Reading a Charged, Ridged Surface: Binder Variants Against a DUF86 Domain Protein

How does a small protein hold a surface where basic and acidic side chains stand close together, with only small greasy patches between them? Each charge on the binder must find an opposite partner without crowding a like one, and nonpolar side chains must find the patches. That is the problem posed by this target, a DUF86 domain-containing protein from the Microgenomates group; the sequence shown may be one domain of it. Every structure here, and every call of stronger, weaker or equal, is computed, not measured at the bench.

Target sequence: MSPLDKQLVTRKAKLITGDLEKLKRFEKTPLSNYLRNPDTQLLVERLLEKITSRLIEINYHILRQEFGTLPKDYFNSFEEMGKVGVISKELAEQIAPSAGLRNALAHEYDTIDQSQVYYSMKRALDQIPQYLQLIIEYLG

Starting binder sequence: MSYLEEAKEAALFFLAQVEYLEDRQIEELMELMKEMEDIDSDDSDDDEKKERRRERIEERLRIVRRRLRFMNRMIRAADRFLEELEEELEEEE

The binder is a minibinder that meets the target mainly through two helices, here called helix 1 and helix 2. On the target, Lys22, Arg25, Arg46, Lys50, Arg54, Arg64 and Arg102 supply positive charge, Asp19, Asp39, Glu49, Glu57 and Glu108 supply negative charge, and Phe26, Leu42 and Leu43 form the main greasy patch. In the starting design, binder Glu22, Asp23 and Glu27 pair with target bases, Ile26, Leu29, Met30 and Met33 cover Leu43, and Arg65 and Arg76 pair with Asp39 and Glu49. The baseline is the best design so far, beginning with this one; a variant replaces it only if predicted to bind better.

Which better describes the Ile63Tyr, Leu68Ile, Glu83Phe variant, with all three mutations in helix 2: a stronger binder than the baseline, or a weaker one?

Prediction: Neither; it binds equivalently, and the baseline stays. Positions 63 and 83 have no steady target contact before or after. Leu68 only grazes target Leu42, and Ile68 loses even that. The unchanged Asn72 gains a hydrogen bond to Arg46 and packs against it, with no predicted benefit. The likely reason for the tie is that the mutated side chains do little at the interface.

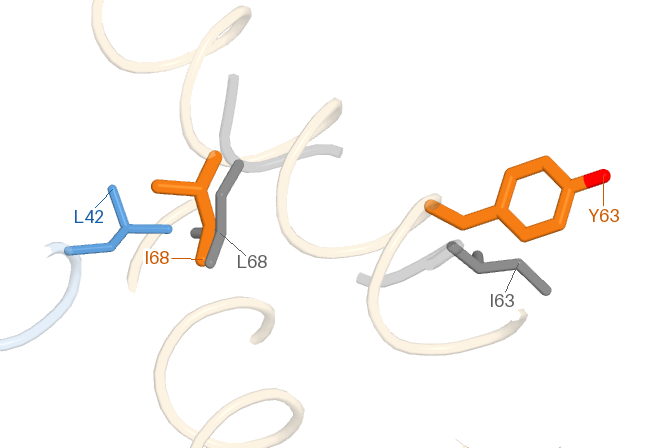
Close-up of Leu68Ile and Ile63Tyr, with the old side chains gray, the new ones orange and target Leu42 blue. In every panel, a dashed line is a polar contact in that particular model; a bond that most other predictions lack is treated as absent in the text.

Classify the effect of Asn72Ala plus Met74Leu, both in helix 2, on interface affinity: enhancing, neutral, or detrimental?

Prediction: Enhancing, and this variant becomes the baseline. Asn72 has no steady contact, whereas Ala72 packs against target Arg46. Position 74 touches nothing steadily in either form. Nearby, Arg65 now packs on Leu42 and Arg76 on Glu108, though Asp79 comes close to the like-charged Glu57. One plausible reason is that small, nonpolar alanine can rest against the carbon chain of Arg46 with no polar group left wanting a partner. The two mutations are not separated.

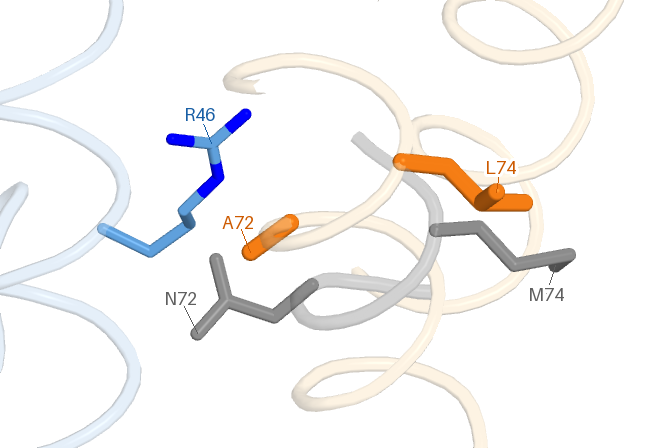
Close-up of Asn72Ala and Met74Leu, with target Arg46.

True or false: the Glu22Arg, Leu29Arg, Met30Phe variant, mutated entirely in helix 1, binds the target less tightly than the baseline does.

Prediction: True, it binds far less tightly, and the baseline stays. Before the change, Glu22 forms salt bridges with target Arg46 and Lys50, Leu29 packs on Leu43, and Met30 lies against Lys22, Arg25 and Leu43 while its backbone hydrogen-bonds to Arg25. Afterwards the model cannot place the binder reliably, so there are no new contacts to interpret. A likely contributor is charge: two new arginines face a strongly basic area, one of them in place of an acid. The share owed to each mutation is unknown.

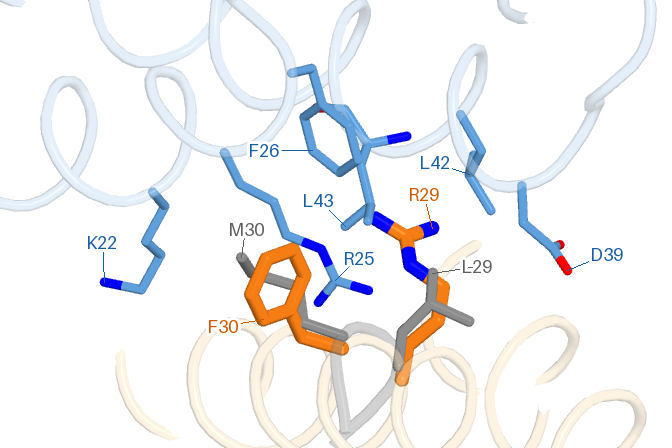
Close-up of Met30Phe and Leu29Arg, with the variant laid onto the earlier design's pose, near target Lys22, Arg25, Phe26, Asp39, Leu42 and Leu43.

Which better describes the Glu27Asp (helix 1), Leu68Ile and Asp79Tyr (both helix 2) variant: a stronger binder than the baseline, or a weaker one?

Prediction: A stronger binder, which becomes the baseline. Glu27 packs on target Lys22; Asp27 forms a salt bridge with it. Leu68 grazes Leu42, while Ile68 packs on Arg46. Asp79 sits near the like charge of Glu57, but Tyr79 packs on Ser53 and Glu57 and hydrogen-bonds to Glu57. Glu22 gives up its packing on Arg46. Replacing a repelling acid with a neutral aromatic that can hydrogen-bond probably helps, though the three mutations share the credit.

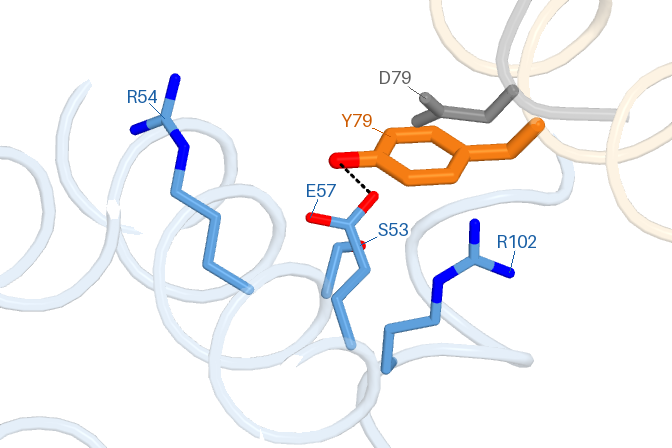
Close-up of Asp79Tyr, with target Ser53, Arg54, Glu57 and Arg102.

Classify the effect of Glu19Asn (helix 1), Arg76Glu (helix 2) and Glu93Gln (in the loop at the binder's end) on interface affinity: enhancing, neutral, or detrimental?

Prediction: Neutral; the baseline stays. Glu19 has a salt bridge with target Arg54, and Asn19 has a hydrogen bond to Lys50 instead. Arg76 pairs with Glu49, packs on Ala106, and uses its side chain to hydrogen-bond to the backbone of Leu105 and Ala106, despite lying near Arg46. Glu76 pairs with Arg102, hydrogen-bonds to His107 and packs on Ala106 and His107, but now sits near Glu49. Gln93 merely brushes Arg64, where Glu93 touches nothing steadily. With both charges within reach of position 76, either sign may find a partner.

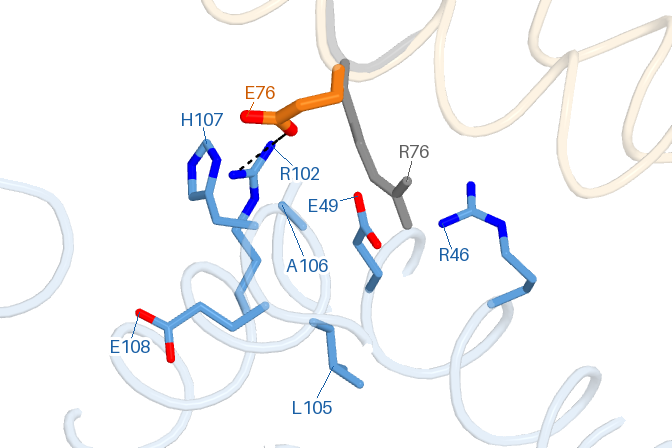
Close-up of Arg76Glu, with target Arg46, Glu49, Arg102, Leu105, Ala106, His107 and Glu108.

True or false: the Met33Leu, Lys34Ala (both helix 1) and Glu86Gln (helix 2) variant binds the target less tightly than the baseline does.

Prediction: False; binding is roughly equal, and the baseline stays. Met33 packs on target Phe26, Asp39, Thr40 and Leu43, while Leu33 keeps only Asp39. Position 34 brushes Arg25 and position 86 brushes Arg64, in both forms. Arg65 adds packing on Asp39. The contacts lost at position 33 would suggest a penalty, so they do not explain the tie.

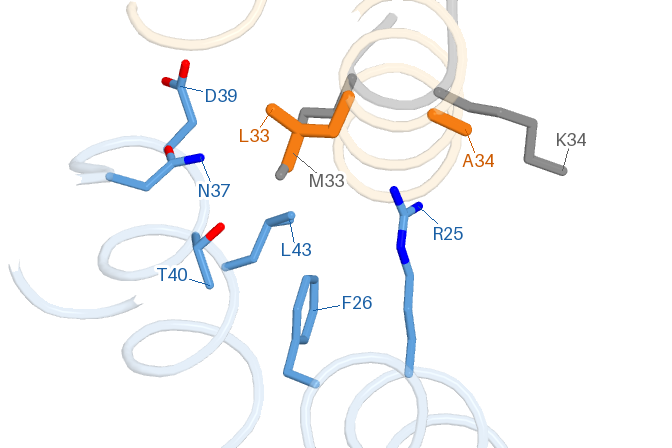
Close-up of Met33Leu and Lys34Ala, with target Arg25, Phe26, Asn37, Asp39, Thr40 and Leu43.

Which better describes the Ile26Gln (helix 1), Arg65Ser and Glu83Leu (both helix 2) variant: a stronger binder than the baseline, or a weaker one?

Prediction: A weaker one; the baseline stays. Ile26 packs on target Leu43 and Lys50, but Gln26 keeps only Leu43. Arg65 has a salt bridge with Asp39 and packs on Leu42; Ser65 has just a hydrogen bond to Asp39. Glu83 loses its hydrogen bond to Tyr74 when it becomes leucine, which touches nothing steadily. Glu22 also loses its salt bridge with Lys50. Serine is probably too short, and lacks the charge, to stand in for arginine, but the loss cannot be pinned on one mutation.

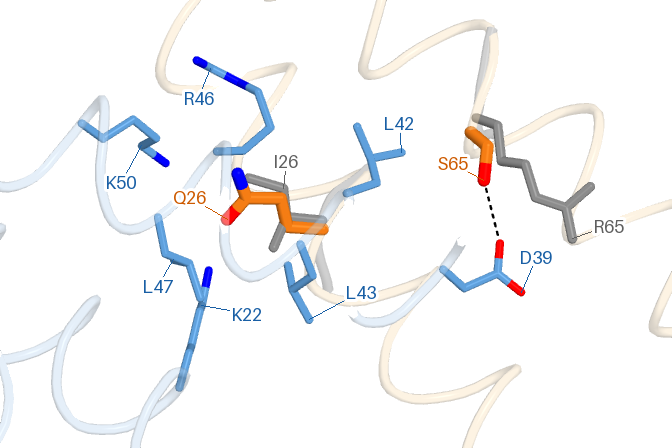
Close-up of Ile26Gln and Arg65Ser, with target Lys22, Asp39, Leu42, Leu43, Arg46, Leu47 and Lys50.

Classify the effect of Asp23Glu, Glu37Arg (both helix 1) and Glu90Tyr (helix 2) on interface affinity: enhancing, neutral, or detrimental?

Prediction: Neutral; the baseline stays. Asp23 pairs with target Lys50, and Glu23 pairs with Lys22; both lie near the like-charged Asp19. Glu37 has a salt bridge with Arg25 that Arg37 cannot form. Glu90 pairs with Arg64, whereas Tyr90 packs on Arg64, Thr69 and Leu70. Met30 loses its backbone hydrogen bond to Arg25, and Met33 its packing on Phe26. The broad aromatic contact at position 90 may offset some of these losses.

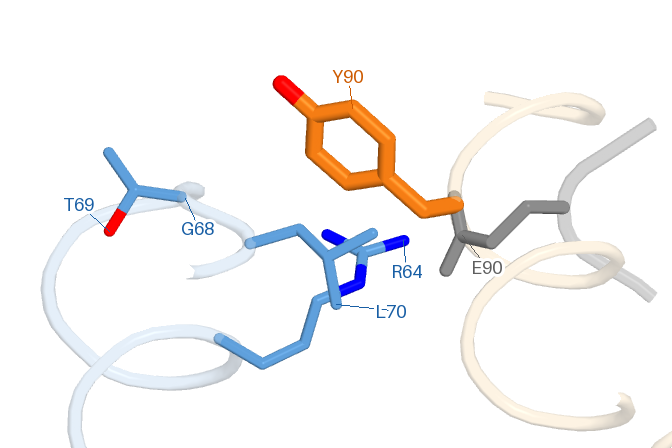
Close-up of Glu90Tyr, with target Arg64, Gly68, Thr69 and Leu70.

True or false: the Ile26Leu, Met33Ile (both helix 1) and Arg76Pro (helix 2) variant binds the target less tightly than the baseline does.

Prediction: True, it binds less tightly, and the baseline stays. Leu26 keeps target Leu43 and Lys50 and adds Arg46. Ile33 keeps only Asp39 of Met33's four partners. Pro76 still packs on Ala106 but loses Arg76's salt bridge with Glu49 and its hydrogen bonds to the backbone of Leu105 and Ala106. Elsewhere, Leu29 gains Leu42, Glu22 loses Lys50 and Tyr79 loses Ser53. Proline has no charge to offer and generally fits poorly within a helix, a likely but unisolated cause.

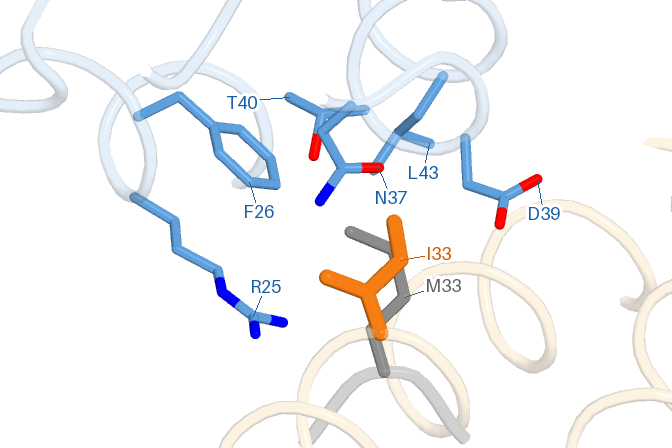
Close-up of Met33Ile, with target Arg25, Phe26, Asn37, Asp39, Thr40 and Leu43.

Which better describes the Lys34Ala (helix 1) and Glu90Asp (helix 2) variant: a stronger binder than the baseline, or a weaker one?

Prediction: Neither; it binds equivalently, and the baseline stays. Lys34 only skims target Arg25, and Ala34 does not reach it. Asp90 preserves the salt bridge that Glu90 makes with Arg64, presumably because the negative charge is retained. Two contacts with Arg25 also vanish, the backbone hydrogen bond from Met30 and the salt bridge from Glu37, with no visible cost in the prediction.

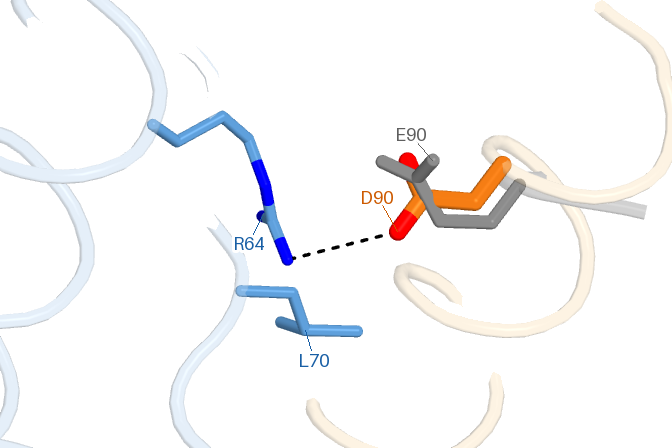
Close-up of Glu90Asp, with target Arg64 and Leu70.

Classify the effect of Tyr3Leu plus Glu28Ala, both in helix 1, on interface affinity: enhancing, neutral, or detrimental?

Prediction: Neutral; the baseline stays. Neither Tyr3 nor Glu28 has a steady target contact, and neither do Leu3 and Ala28. Side chains that do not meet the target have little direct way to alter binding, which probably accounts for the tie.

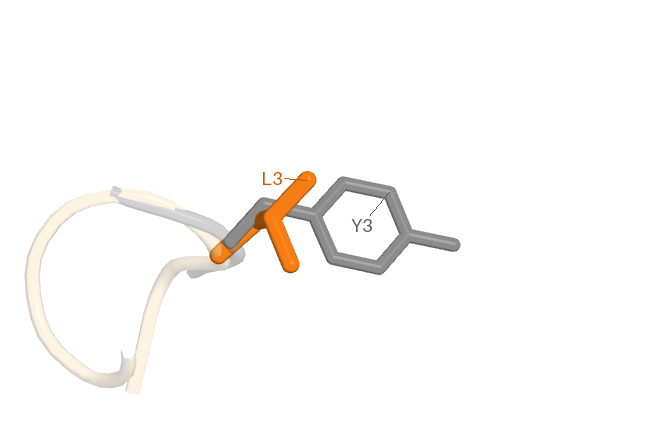
Close-up of Tyr3Leu, with no target residue close enough to be drawn.

True or false: the Lys34Arg, Glu37Asp (both helix 1) and Glu86Pro (helix 2) variant binds the target less tightly than the baseline does.

Prediction: False; binding is roughly equal, and the baseline stays. Arg34 comes close to the like charge of target Arg25, where Lys34 only skims it. The shorter Asp37 loses Glu37's salt bridge with Arg25. Pro86 gives up a glancing touch on Arg64, and Glu90 loses its salt bridge with that same residue. These charge pairs may contribute little, as can happen when water competes for the same groups.

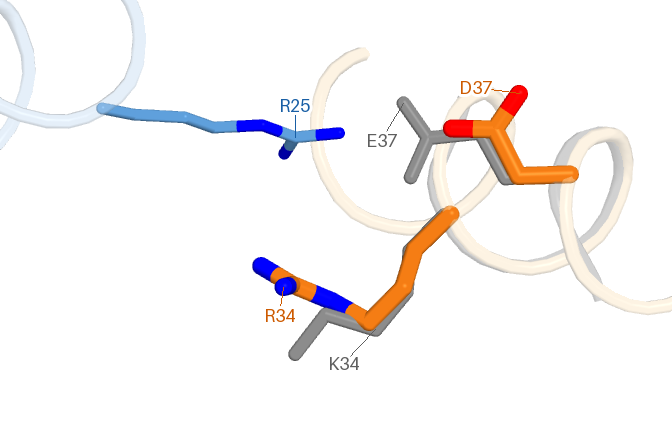
Close-up of Lys34Arg and Glu37Asp, with target Arg25.

Which better describes the Arg65Lys, Arg76Lys, Glu83Met variant, with all three mutations in helix 2: a stronger binder than the baseline, or a weaker one?

Prediction: A weaker one; the baseline stays. Lys65 keeps the salt bridge with target Asp39 and the packing on Leu42. Lys76 keeps its salt bridge with Glu49, its packing on Ala106 and its hydrogen bond to the backbone of Leu105, but loses the one to Ala106. Met83 packs on Tyr60 and Tyr74 in place of Glu83's hydrogen bond to Tyr74. Lysine has fewer hydrogen-bonding groups than arginine, which may matter, yet so many contacts survive that they explain the drop only in part.

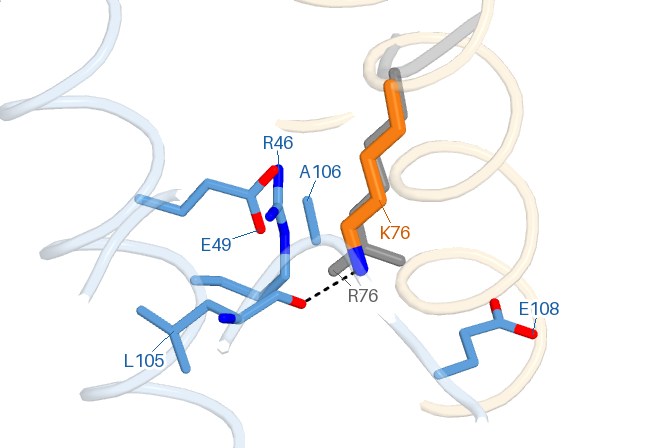
Close-up of Arg76Lys, with target Arg46, Glu49, Leu105, Ala106 and Glu108.

Classify the effect of Ile26Met, Met33Leu (both helix 1) and Arg65Phe (helix 2) on interface affinity: enhancing, neutral, or detrimental?

Prediction: Detrimental, by a large margin; the baseline stays. Met26 packs on target Leu43 and Leu47 but leaves Lys50. Leu33 shifts to Arg25, through packing and a backbone hydrogen bond, abandoning all four of Met33's partners. Phe65 packs on Asp39, Leu42 and Leu43 but has no charge to pair with Asp39, a likely part of the loss. Arg76 also loses its hydrogen bond to the backbone of Leu105, Glu90 loses Arg64, and Lys8 comes near that same arginine. Met33Leu appears earlier in a variant that ties, so it need not be harmful in every setting.

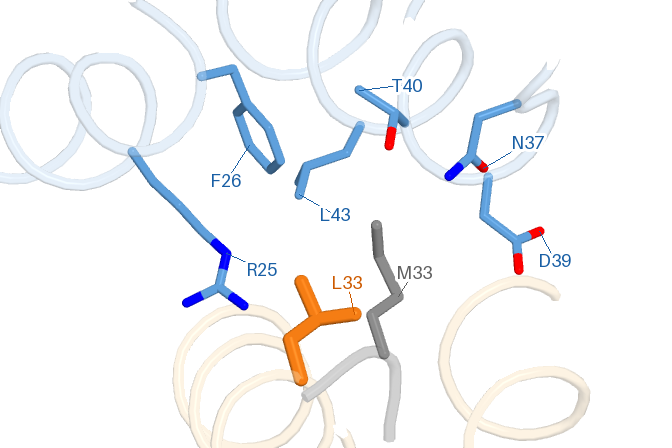
Close-up of Met33Leu, with target Arg25, Phe26, Asn37, Asp39, Thr40 and Leu43.

True or false: the Met30Val (helix 1), Arg76Glu and Tyr79His (both helix 2) variant binds the target less tightly than the baseline does.

Prediction: True, it binds less tightly, and the baseline stays. Val30 keeps the backbone hydrogen bond to target Arg25 and the packing on Leu43, but loses Met30's packing on Lys22 and Arg25. Glu76 again swaps Glu49 for Arg102 as its salt-bridge partner. His79 merely skims Ser53, Glu57 and Arg102, losing Tyr79's packing and hydrogen bond. Elsewhere, Met33 loses Leu43, Glu90 loses Arg64, and like charges draw near at Lys8 with Arg64 and Glu19 with Glu57. The smaller side chains at 30 and 79 probably reach less of the surface, though neither is tested alone.

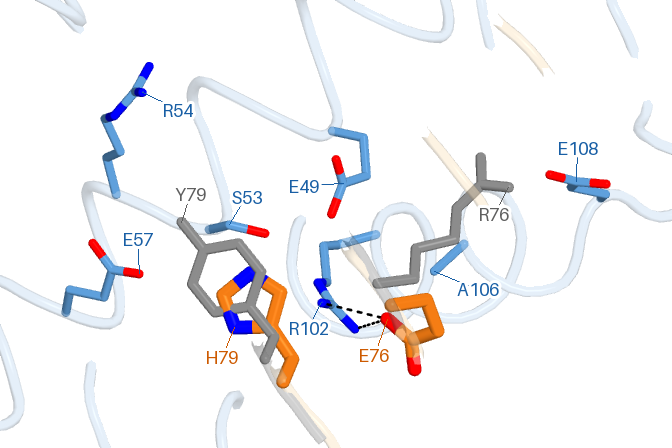
Close-up of Arg76Glu and Tyr79His, with target Glu49, Ser53, Arg54, Glu57, Arg102, Ala106 and Glu108.

Which better describes the Glu19Asn (helix 1) and Arg76Glu (helix 2) variant: a stronger binder than the baseline, or a weaker one?

Prediction: Neither; it binds equivalently, and the baseline stays. This pair appears earlier alongside Glu93Gln, so the tie does not depend on that third mutation. Asn19 again trades a salt bridge with target Arg54 for a hydrogen bond to Lys50. Glu76 trades Glu49 for Arg102 and still packs on Ala106, though the hydrogen bonds to the backbone of Leu105 and Ala106 are gone. The new opposite-charge pair probably makes up for the old one.

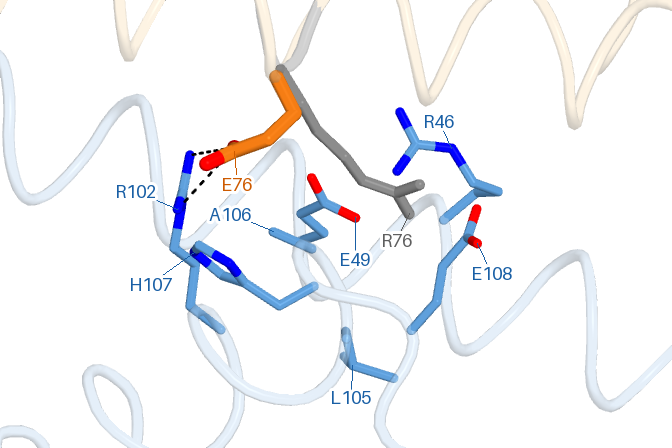
Close-up of Arg76Glu, with target Arg46, Glu49, Arg102, Leu105, Ala106, His107 and Glu108.

Classify the effect of Arg65Lys, Arg69Ile and Ala72Gln, all in helix 2, on interface affinity: enhancing, neutral, or detrimental?

Prediction: Detrimental; the baseline stays. Lys65 retains the salt bridge with target Asp39 and the packing on Leu42. Arg69 packs on Leu42, but Ile69 reaches nothing steadily, plausibly because it is shorter. Gln72 still packs on Arg46, as Ala72 does. Around them, Ile26 and Met33 lose Leu43 and Ile68 loses Arg46, while Glu22 gains packing on Arg46. No single mutation can be blamed.

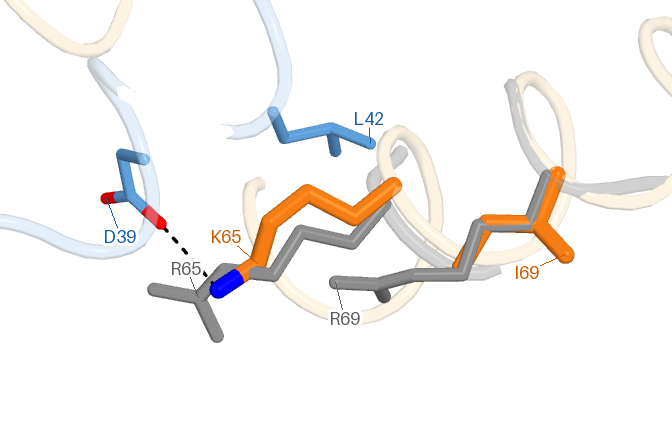
Close-up of Arg65Lys and Arg69Ile, with target Asp39 and Leu42.

The overall best is therefore the baseline set by the Glu27Asp, Leu68Ile, Asp79Tyr variant, which also carries Asn72Ala and Met74Leu. It is predicted to bind far better than the starting design, with a confidently modelled interface.

Final binder sequence: MSYLEEAKEAALFFLAQVEYLEDRQIDELMELMKEMEDIDSDDSDDDEKKERRRERIEERLRIVRRRIRFMARLIRAAYRFLEELEEELEEEE

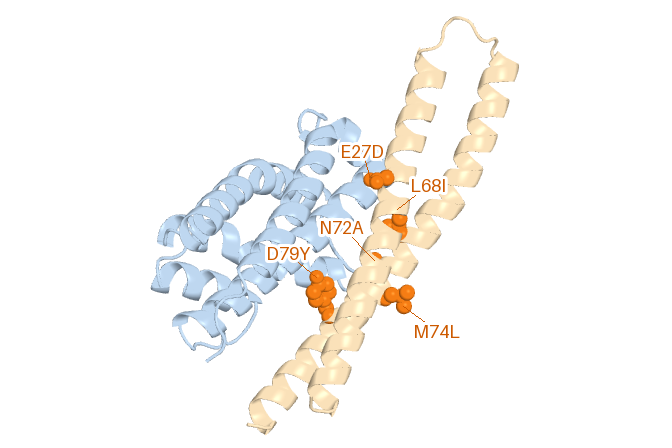
The whole final complex, with the target pale blue, the binder pale orange, and the side chains that differ from the start shown as orange spheres.

What does this target want from a binder? The predictions favor acids on helix 1 at positions 22, 23 and 27, facing target Arg46, Lys50 and Lys22, and nonpolar side chains at 26, 29, 30 and 33 over Leu43 and its neighbors. Every variant that alters Ile26 is predicted to be weaker, but always with other mutations present. Met33 is less clear, since leucine there appears in both a tie and a large loss.

On helix 2, arginine is the safest choice at 65, beside Asp39 and Leu42: serine, lysine and phenylalanine all appear only in weaker variants, though never alone. Arg69 adds reach over Leu42. A small alanine at 72 and an isoleucine at 68 suit Arg46, and a tyrosine at 79 suits Ser53 and Glu57. Position 76 accepts arginine or, in two ties, glutamate; proline and lysine there appear only in weaker variants.

Positions 3, 28, 34, 37, 86 and 90 look tolerant in the changes tried, so they offer room for other design needs. What to avoid is extra positive charge on helix 1 near the target's basic cluster, an acid at 79 beside Glu57, and trading well-placed side chains for ones too short to reach. Because most mutations were tested in groups, these remain leanings of the predictions, best checked one change at a time.